# Side-chain requirements of a minibinder for a Proteus mirabilis regulatory protein

The target, a phosphosugar-binding regulatory protein from Proteus mirabilis or one domain of it, posed a mixed chemical problem. Its site offered a strand edge with backbone groups available for hydrogen bonding, beside helices on which nonpolar side chains lay among polar and charged ones. The starting 79-residue minibinder met this surface with its first strand, its helix and nearby strands and loops. All structures and binding outcomes described here came from computation, not from measurement.

Target sequence: MSTATNLNELQEQVRSRYNGLSKRLQQVAHYLLDNKNSVAFDTIAILADKANVPPSTLIRFANAFHFKGFNEMKLLFQRHLMGEMDNEKLTYKQQYKKEPPNLNEPDYILQEFAQANSHALQQLAHQTHKDMLNKTIQLLEYAETIYIGGFHHSFSAASYFFQRAFSYPL

Starting binder: SPLRVRIAFGEDPNSVEVAQVRADDDDPDPDDTAFQLRRDGDTYYMVDPDGTESPISEATALAALDLLAAIFRYVLRRR

Folding the sequences together gives this model.
């Protein structure tokens, strides 16, 4: 049995071998396949804690399915989530291609821009910890003085940020 | 002593740190940083307060800068 190259293949391998897995590995299989975002984005320590297993059990699971380690399997989950975005993008492009594309058509550019920004916002929402947001608000709200600046080459970035923050009283 | 906060942009204009500023004679504290975007090579990272780094796309880094600006405007209206 070769190493799975995508998540669908891994799911099929897990189903075919499920009854031969230890109880601990069956527990891991259920958790990983039900919590794909956590696998893709959490550290092995956090994931192991959420799955209620030692980190070594996650490593044994990856090795049982012929990955070189947990990180190789984790990358497969990451590519699956990115591939879902790419498949939506590809399906859109395939549908658009069946209707001959006008390369100067502005709504093609708009659709590509919208999809890229939607993905970026989803990634931002998934990877912004609540503690980061709360701590940032707390520091800025209670600061007596807020310094905004940049090293040499970033003066324009600091100036732009300042304009966004102060130019529109809301 | 009064709370002082720095929003400091790095050499890459999409990298930024929001952190408490301590007096010159105080040792730095890892808990001073609340929000950090860092670049290493072609990859951007969002850095959590506990120091955990999560890889993000450039598009996500730009969105995070917009979020920081929105947070700052929200806070300024309340002060």
């Amino acid at each position: 049995m070769s190493t799975a190259t995508n998540l669908n293949e891994l799911q099929e391998q897990v189903r075919s071998r499920y009854n031969g897995l230890s109880k601990r590995l069956q527990q891991v299989a259920h958790y990983l396949l039900d919590n794909k975002n956590s696998v893709a984005f959490d550290t092995i320590a956090i994931l192991a804690d959420k799955a209620n297993v030692p980190p070594s059990t996650l490593i044994r699971f990856a090795n049982a399915f012929h990955f070189k380690g947990f990180n190789e399997m984790k990358l497969l989950f990451q590519r699956h989530l990115m591939g879902e975005m790419d498949n939506e993008k590809l399906t859109y492009k395939q549908q658009y291609k069946k209707e001959p594309p006008n390369l100067n058509e502005p709504d093609y550019i708009l659709q590509e821009f919208a999809q890229a920004n939607s993905h970026a916002l989803q990634q931002l929402a998934h990877q912004t910890h609540k503690d980061m947001l709360n701590k940032t608000i707390q520091l800025l709200e209670y600061a007596e003085t807020i310094y905004i600046g940049g090293f040499h080459h970033s003066f324009s970035a600091a100036s732009y940020f300042f304009q966004r923050a102060f130019s529109y009283p809301l | 002593s009064p709370l002082r906060v720095r929003i400091a942009f790095g050499e890459d204009p999409n990298s930024v740190e929001v952190a408490q500023v301590r007096a010159d004679d105080d040792d730095p504290d890892p808990d001073d940083t609340a929000f950090q975007l860092r670049r290493d090579g072609d990859t951007y990272y969002m850095v959590d307060p506990d120091g955990t780094e999560s890889p993000i796309s450039e598009a996500t880094a730009l969105a995070a800068l917009d979020l920081l600006a929105a947070i700052f405007r929200y806070v300024l209206r309340r002060r």

Residues are numbered along each chain, and substitutions always refer to the binder. Each variant was made from the best design so far and compared with it.

## F35V+P55R

Binder F35, on the third strand, lay against target M132 and T136, while the backbone of binder P55 hydrogen-bonded to target Q123. The variant's predicted affinity was about the same as that of the starting design, which was retained. V35 kept only M132, and R55 merely grazed target Q127, suggesting that the lost contacts were dispensable or offset elsewhere.

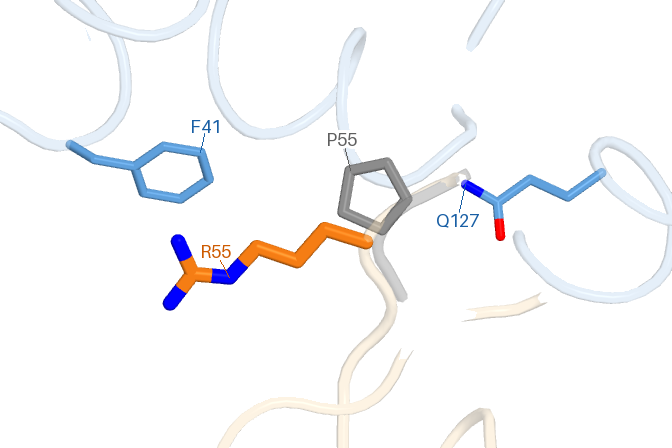
P55R is shown near target F41 and Q127, with the old side chain gray, the new one orange and target residues blue. Throughout, dashed lines are the polar contacts of just the one model drawn; some don't hold up in repeat predictions, and the text doesn't count them.

## F9M+L68V

Binder F9, on the first strand, paired its backbone with target G149 and F151 and rested its ring against A157, A158 and F161. Binder L68, on the helix, also touched F161. The modelled interaction suffered, and the pair was dropped. The binder shifted, and although V68 still reached F161, M9 only brushed target G150 and F151. Flexible methionine may have anchored the strand less well than phenylalanine.

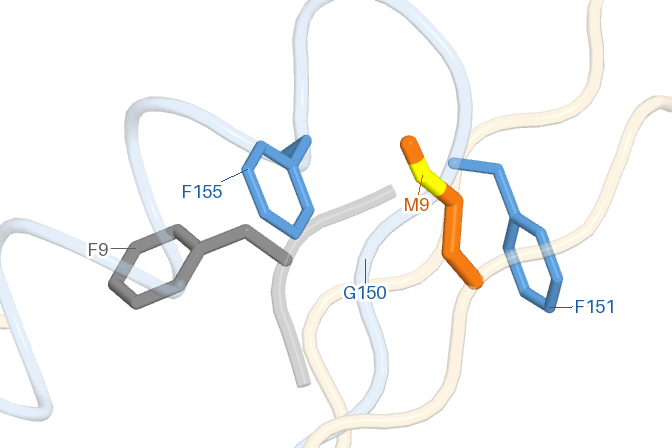
F9M is shown with target G150, F151 and F155, the old binder superimposed on the new pose.

## A19I+L67F

Binder A19, on the second strand, scarcely reached target L139, and binder L67, on the helix, contacted target L124. Predicted affinity was similar, so the starting design stayed. I19 found no lasting partner and F67 still met L124, so the extra bulk apparently added little.

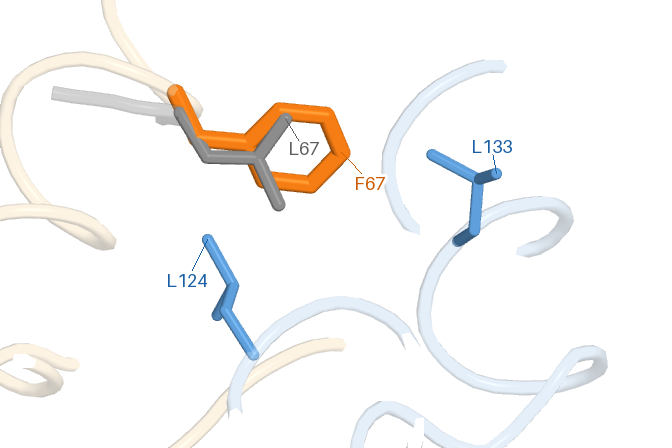
L67F is shown with target L124 and L133.

## V47I+A63M

Binder V47, on the fourth strand, grazed target M132, and helix residue A63 grazed target L121 and L124. With these substitutions, computed affinity was neither appreciably gained nor lost, and neither was kept. I47 remained marginal, whereas M63 reached target N117, A120 and L121. There seemed to be room at position 63, though filling it brought no evident benefit here.

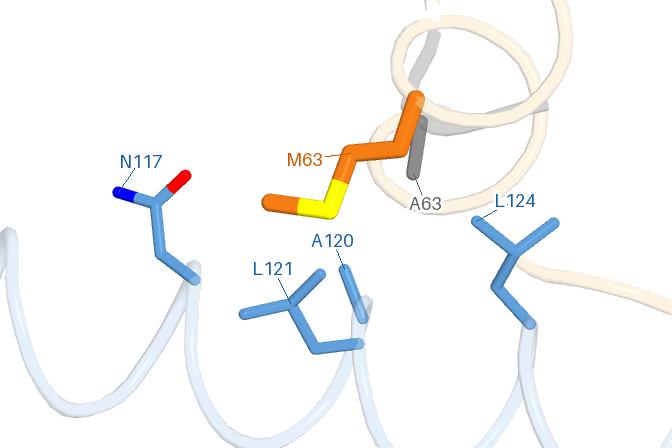
A63M is shown with target N117, A120, L121 and L124.

## I7V+F9Y+Q20E+V75W

Binder I7 paired its backbone with target Y147 and G149 and nestled among L140, I146, I148 and F161, close to the site of binder F9. Binder Q20 skimmed target L139, and helix residue V75 touched target I137, L140 and E141. Predicted affinity was far lower, and the variant was discarded. No reliable binding arrangement emerged. A shorter side chain at 7, an added hydroxyl at 9 or a bulky indole at 75 could each have spoiled the nonpolar fit.

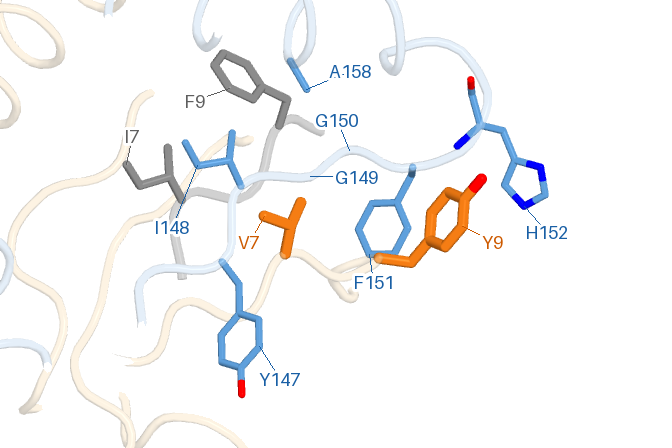
F9Y and I7V are shown with target Y147 to H152 and A158, the variant superimposed on the earlier design's pose.

## P2S+P49V

Both prolines sat in binder loops, P2 against target E144 and P49 against target D131 and M132. The predicted interaction benefited, and this variant became the best design so far. S2 added a hydrogen bond to E144, while V49 kept the proline's partners. The new bond or greater loop freedom may have helped. Binder D66 also gained a hydrogen bond to target Y160, but that had appeared in earlier variants without a net benefit.

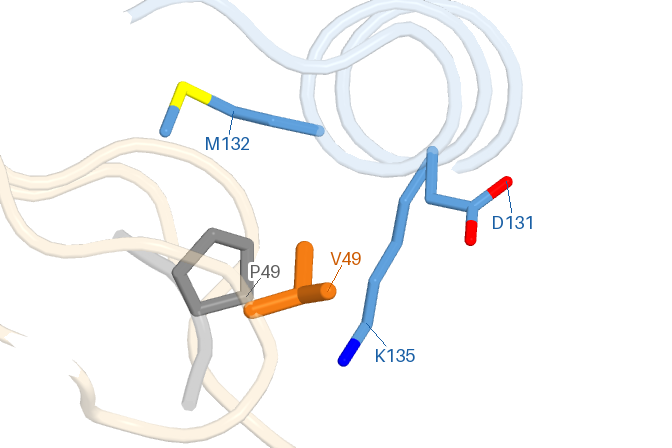
P49V is shown with target D131, M132 and K135.

## D48L+T52Y+S54N+D66L

Binder D48 touched target H129 and M132, T52 had no stable partner, and S54 hydrogen-bonded to target Q127. On the binder helix, D66 formed a salt bridge with target R164 and a hydrogen bond with Y160. Modelled affinity fell far below that of the best design so far, and the set was dropped. The binder could not be placed with confidence. Leucine can make neither polar bond of D66, a plausible cause that could not be separated from the other changes.

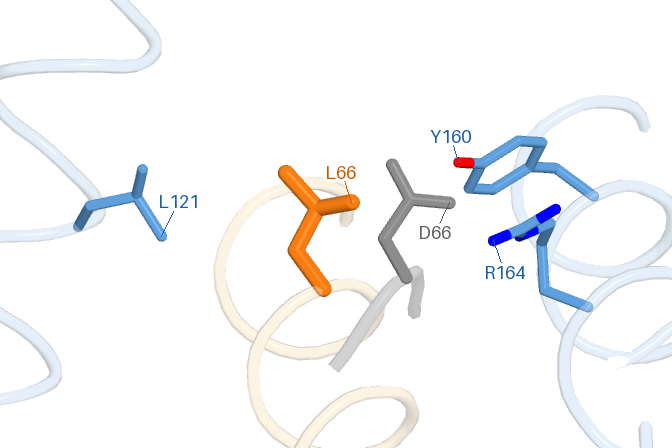
D66L is shown with target L121, Y160 and R164.

## A34G+A59L+A63L+V75A

Binder A34, on the third strand, lay against target K135, T136 and L139. On the binder helix, A59 hardly reached target A120, A63 grazed L121 and L124, and V75 touched I137, L140 and E141. Predicted affinity was gained, and all four substitutions were carried forward.

L59 now covered target A116, N117 and A120, and L63 covered A120 and L121. G34 retained only slight contacts, and A75 gave up I137. The leucines probably buried more of the target helix, while the smaller residues may have let the binder settle. No single substitution could be credited, and methionine at 63 had earlier added similar contacts without an evident gain.

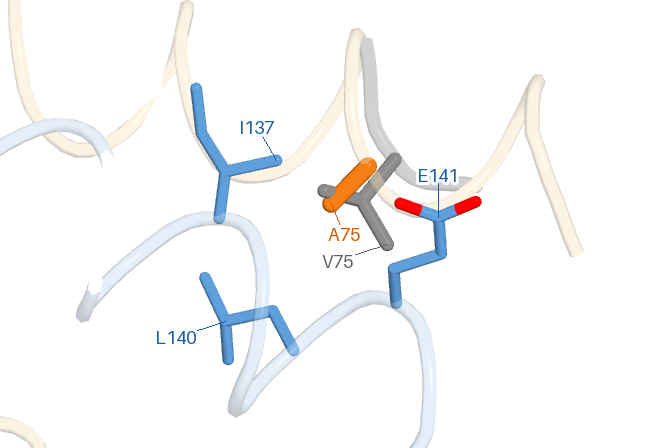
V75A is shown with target I137, L140 and E141.

## L3V+L65A+D66I+R78A

Binder L3 touched target Y142 and A143 and paired its backbone with E144. On the binder helix, L65 met target A157 and Y160, D66 bonded to Y160 and R164, and R78 formed a salt bridge with target E141. The variant's predicted affinity was much lower, and it was set aside. No dependable complex was obtained. Removing both salt bridges while shortening nonpolar side chains probably took away too much support.

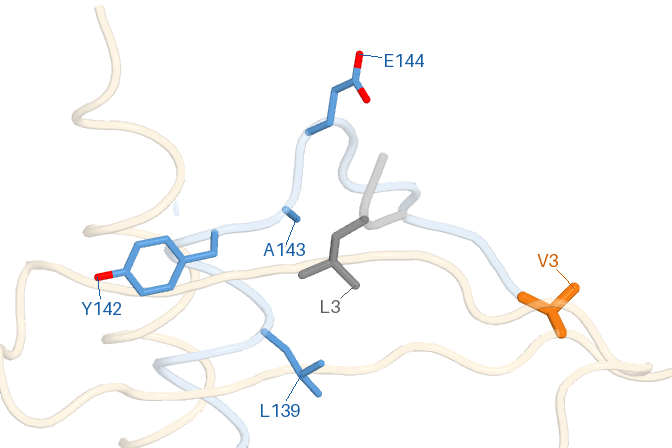
L3V is shown with target L139, Y142, A143 and E144, the variant superimposed on the earlier design's pose.

## I71N+R78H

Binder I71, on the helix, rested against target L133 and T136, and binder R78 paired with target E141. The computed interaction suffered, so neither substitution was kept. N71 touched target I137 instead, and H78 scarcely reached E141. Asparagine likely suited this largely nonpolar patch poorly, and the shorter, mostly neutral histidine did not preserve the salt bridge.

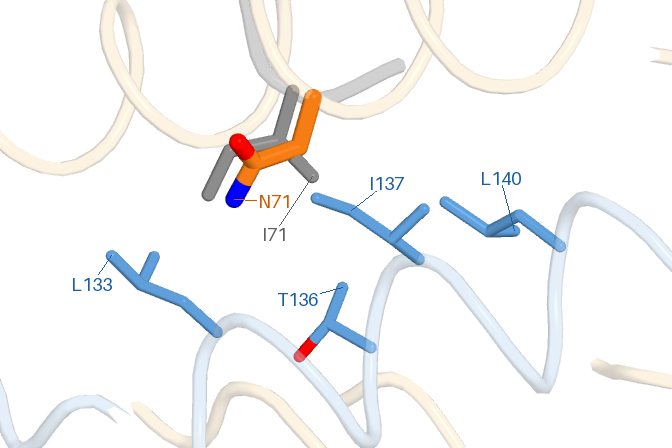
I71N is shown with target L133, T136, I137 and L140.

## V47E+R79M

Binder V47 skimmed target M132, while the terminal R79 hydrogen-bonded to the backbone of target L140 and A143 and touched E141. Predicted affinity was lower, and the pair was dropped. E47 stayed peripheral, and M79 kept only the E141 contact. The methionine side chain cannot donate hydrogen bonds, which may explain the decline, although the new charge at 47 could have contributed.

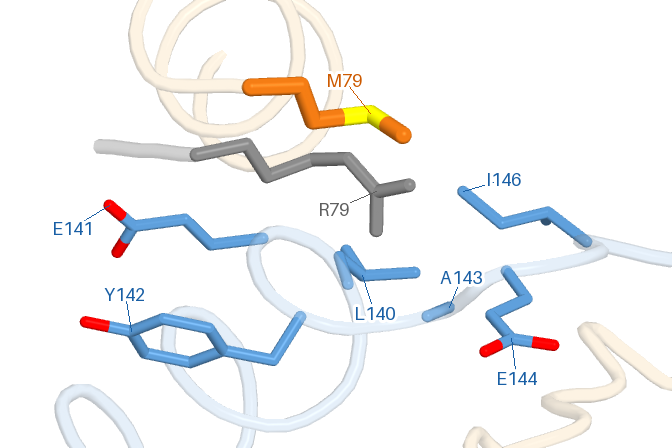
R79M is shown with target L140 to E144 and I146.

## R4L+R6L+A64L+A75H

Binder R4 and R6, on the first strand, both lay against target Y147. On the binder helix, A64 grazed target L124, and A75 touched L140 and E141. A large amount of modelled affinity was lost, and the variant was discarded. Its placement was too uncertain for contacts to be assigned. Arginine can stack against a tyrosine ring in a way leucine cannot, and the larger residues at 64 and 75 may have crowded the interface.

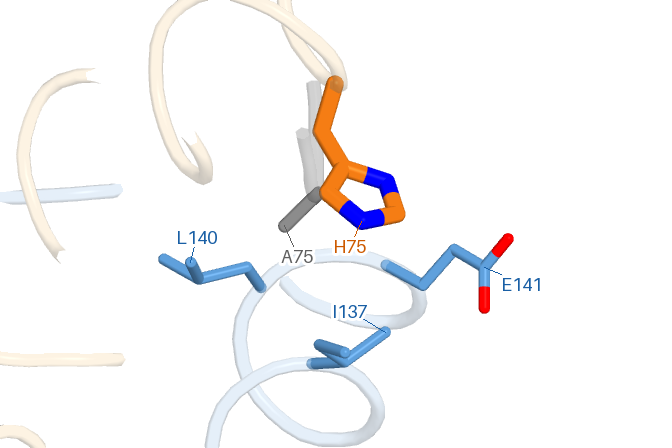
A75H is shown with target I137, L140 and E141.

## F9N+S57E

Binder F9 still contacted target A157, A158 and F161 and paired with G149 and F151, while binder S57, just before the helix, hydrogen-bonded to target Q123. Predicted affinity was far below that of the best design so far, which was retained. E57 kept a backbone bond to Q123 and added a hydrogen bond to target H119, but N9 only brushed F151, S154 and F155. Binder L3 and V5 also lost contacts, suggesting that removing the ring loosened the first strand.

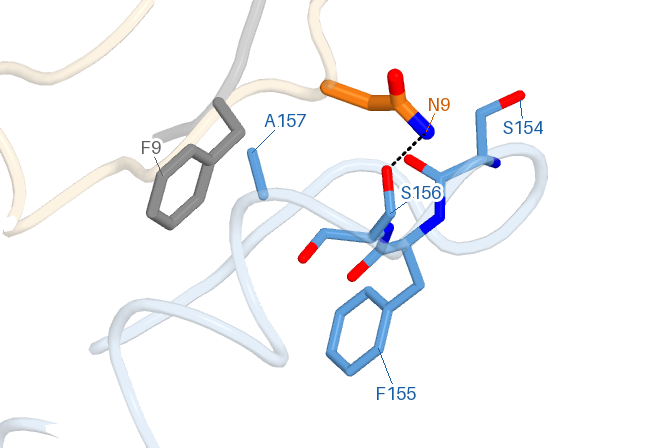
F9N is shown with target S154, F155, S156 and A157, the old binder superimposed on the new pose.

## G10Q+F72E

Binder G10, in a loop, made a backbone hydrogen bond to target S154. Binder F72 extended from the helix among target L140, I146, I148, F161, A165 and F166. The predicted interaction suffered, and the pair was not kept. Q10 lost the hydrogen bond, and E72 retained only L140 and F166. A carboxylate probably filled this hydrophobic pocket poorly and was costly to strip of water.

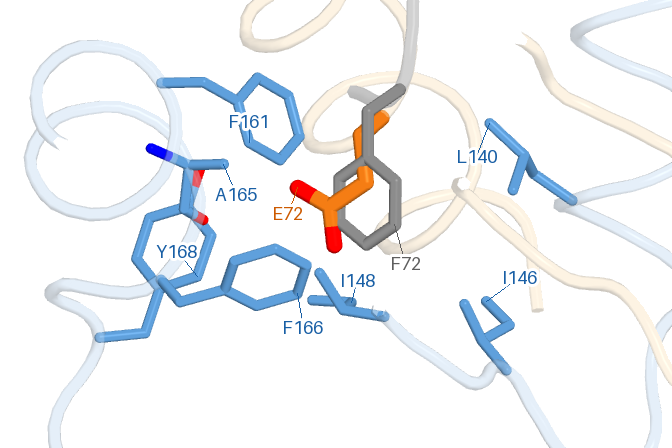
F72E is shown with target L140, I146, I148, F161, A165, F166 and Y168.

## D31G+D48S+L65M+A75V

The backbone of binder D31 bonded to target K135, and binder D48 touched target H129. Binder L65 met target A157 and Y160, and A75 met L140 and E141. Computed affinity was lower, so the set was dropped. G31 and S48 kept only faint contacts, and M65 had no consistent partner. V75 regained target I137, which apparently did not make up for those losses.

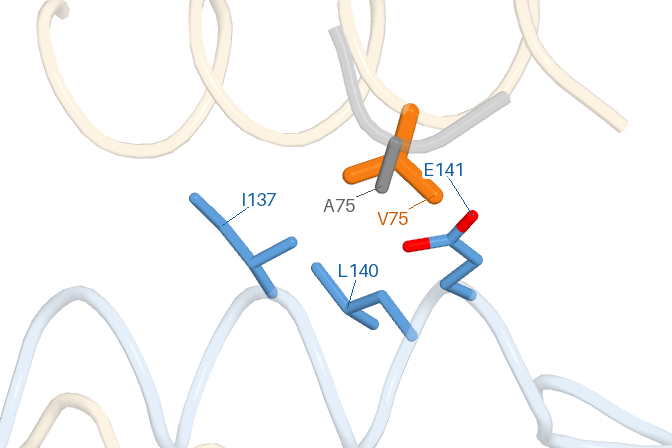
A75V is shown with target I137, L140 and E141.

## I7Q+A8G+D48E+L59I

Binder I7 occupied the cluster of target L140, I146, I148 and F161, and its neighbor A8 skimmed target G149. Binder D48 touched target H129, and L59 covered A116, N117 and A120. Much predicted affinity was lost, and the variant was discarded. Q7 only grazed target I148, A158 and F162, while G8 bonded to the backbone of I148 and G150, suggesting that the strand pairing had slipped. E48 gained a hydrogen bond to H129, and I59 lost A116. A polar amide in the nonpolar cluster was a likely cause, though it was not tested alone.

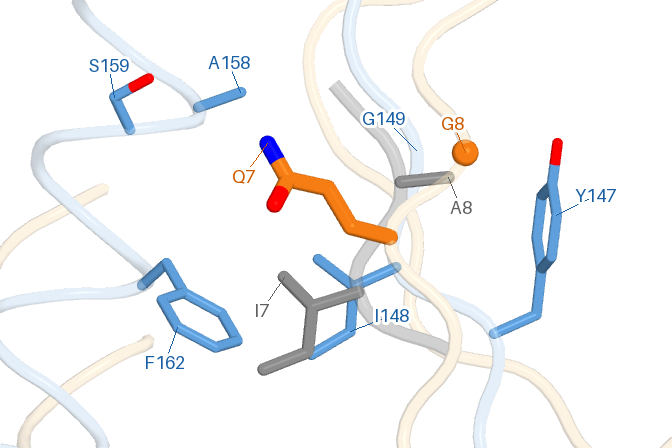
I7Q and A8G are shown with target Y147, I148, G149, A158, S159 and F162, the old binder superimposed on the new pose.

## Final design and preferences of the site

The best design overall carried P2S+A34G+P49V+A59L+A63L+V75A. Its predicted binding was far better than that of the starting design, and its interface was modelled with confidence.

Final binder: SSLRVRIAFGEDPNSVEVAQVRADDDDPDPDDTGFQLRRDGDTYYMVDVDGTESPISELTALLALDLLAAIFRYALRRR

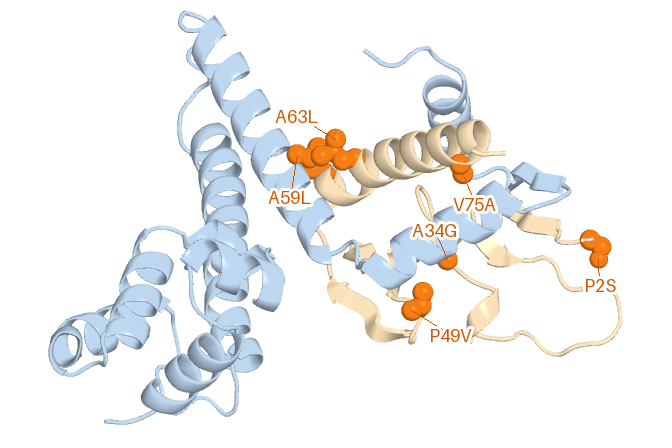
The whole final complex is shown with the target pale blue, the binder pale orange and side chains that differ from the start as orange spheres.

Because substitutions were always made in groups, the preferences at single positions remain inferences. The predictions favored a binder strand in which L3, V5, I7 and F9 paired with the target backbone from E144 to F151. They favored isoleucine at binder position 7 and phenylalanine at 9 and 72, all converging on the nonpolar surface around target F161. Along the binder helix, they favored leucines at 59 and 63 against target A116 to L121, nonpolar L65 and I71, and a small residue at 75.

Around this core, the predictions favored keeping binder D66 for target Y160 and R164, binder R78 for target E141, binder R79 for the backbone of target L140 and A143, and binder R4 and R6 beside target Y147. They argued against polar residues at binder positions 7, 9, 71 and 72, methionine or tyrosine at 9, bulky rings at 75, and nonpolar replacements for those charged side chains.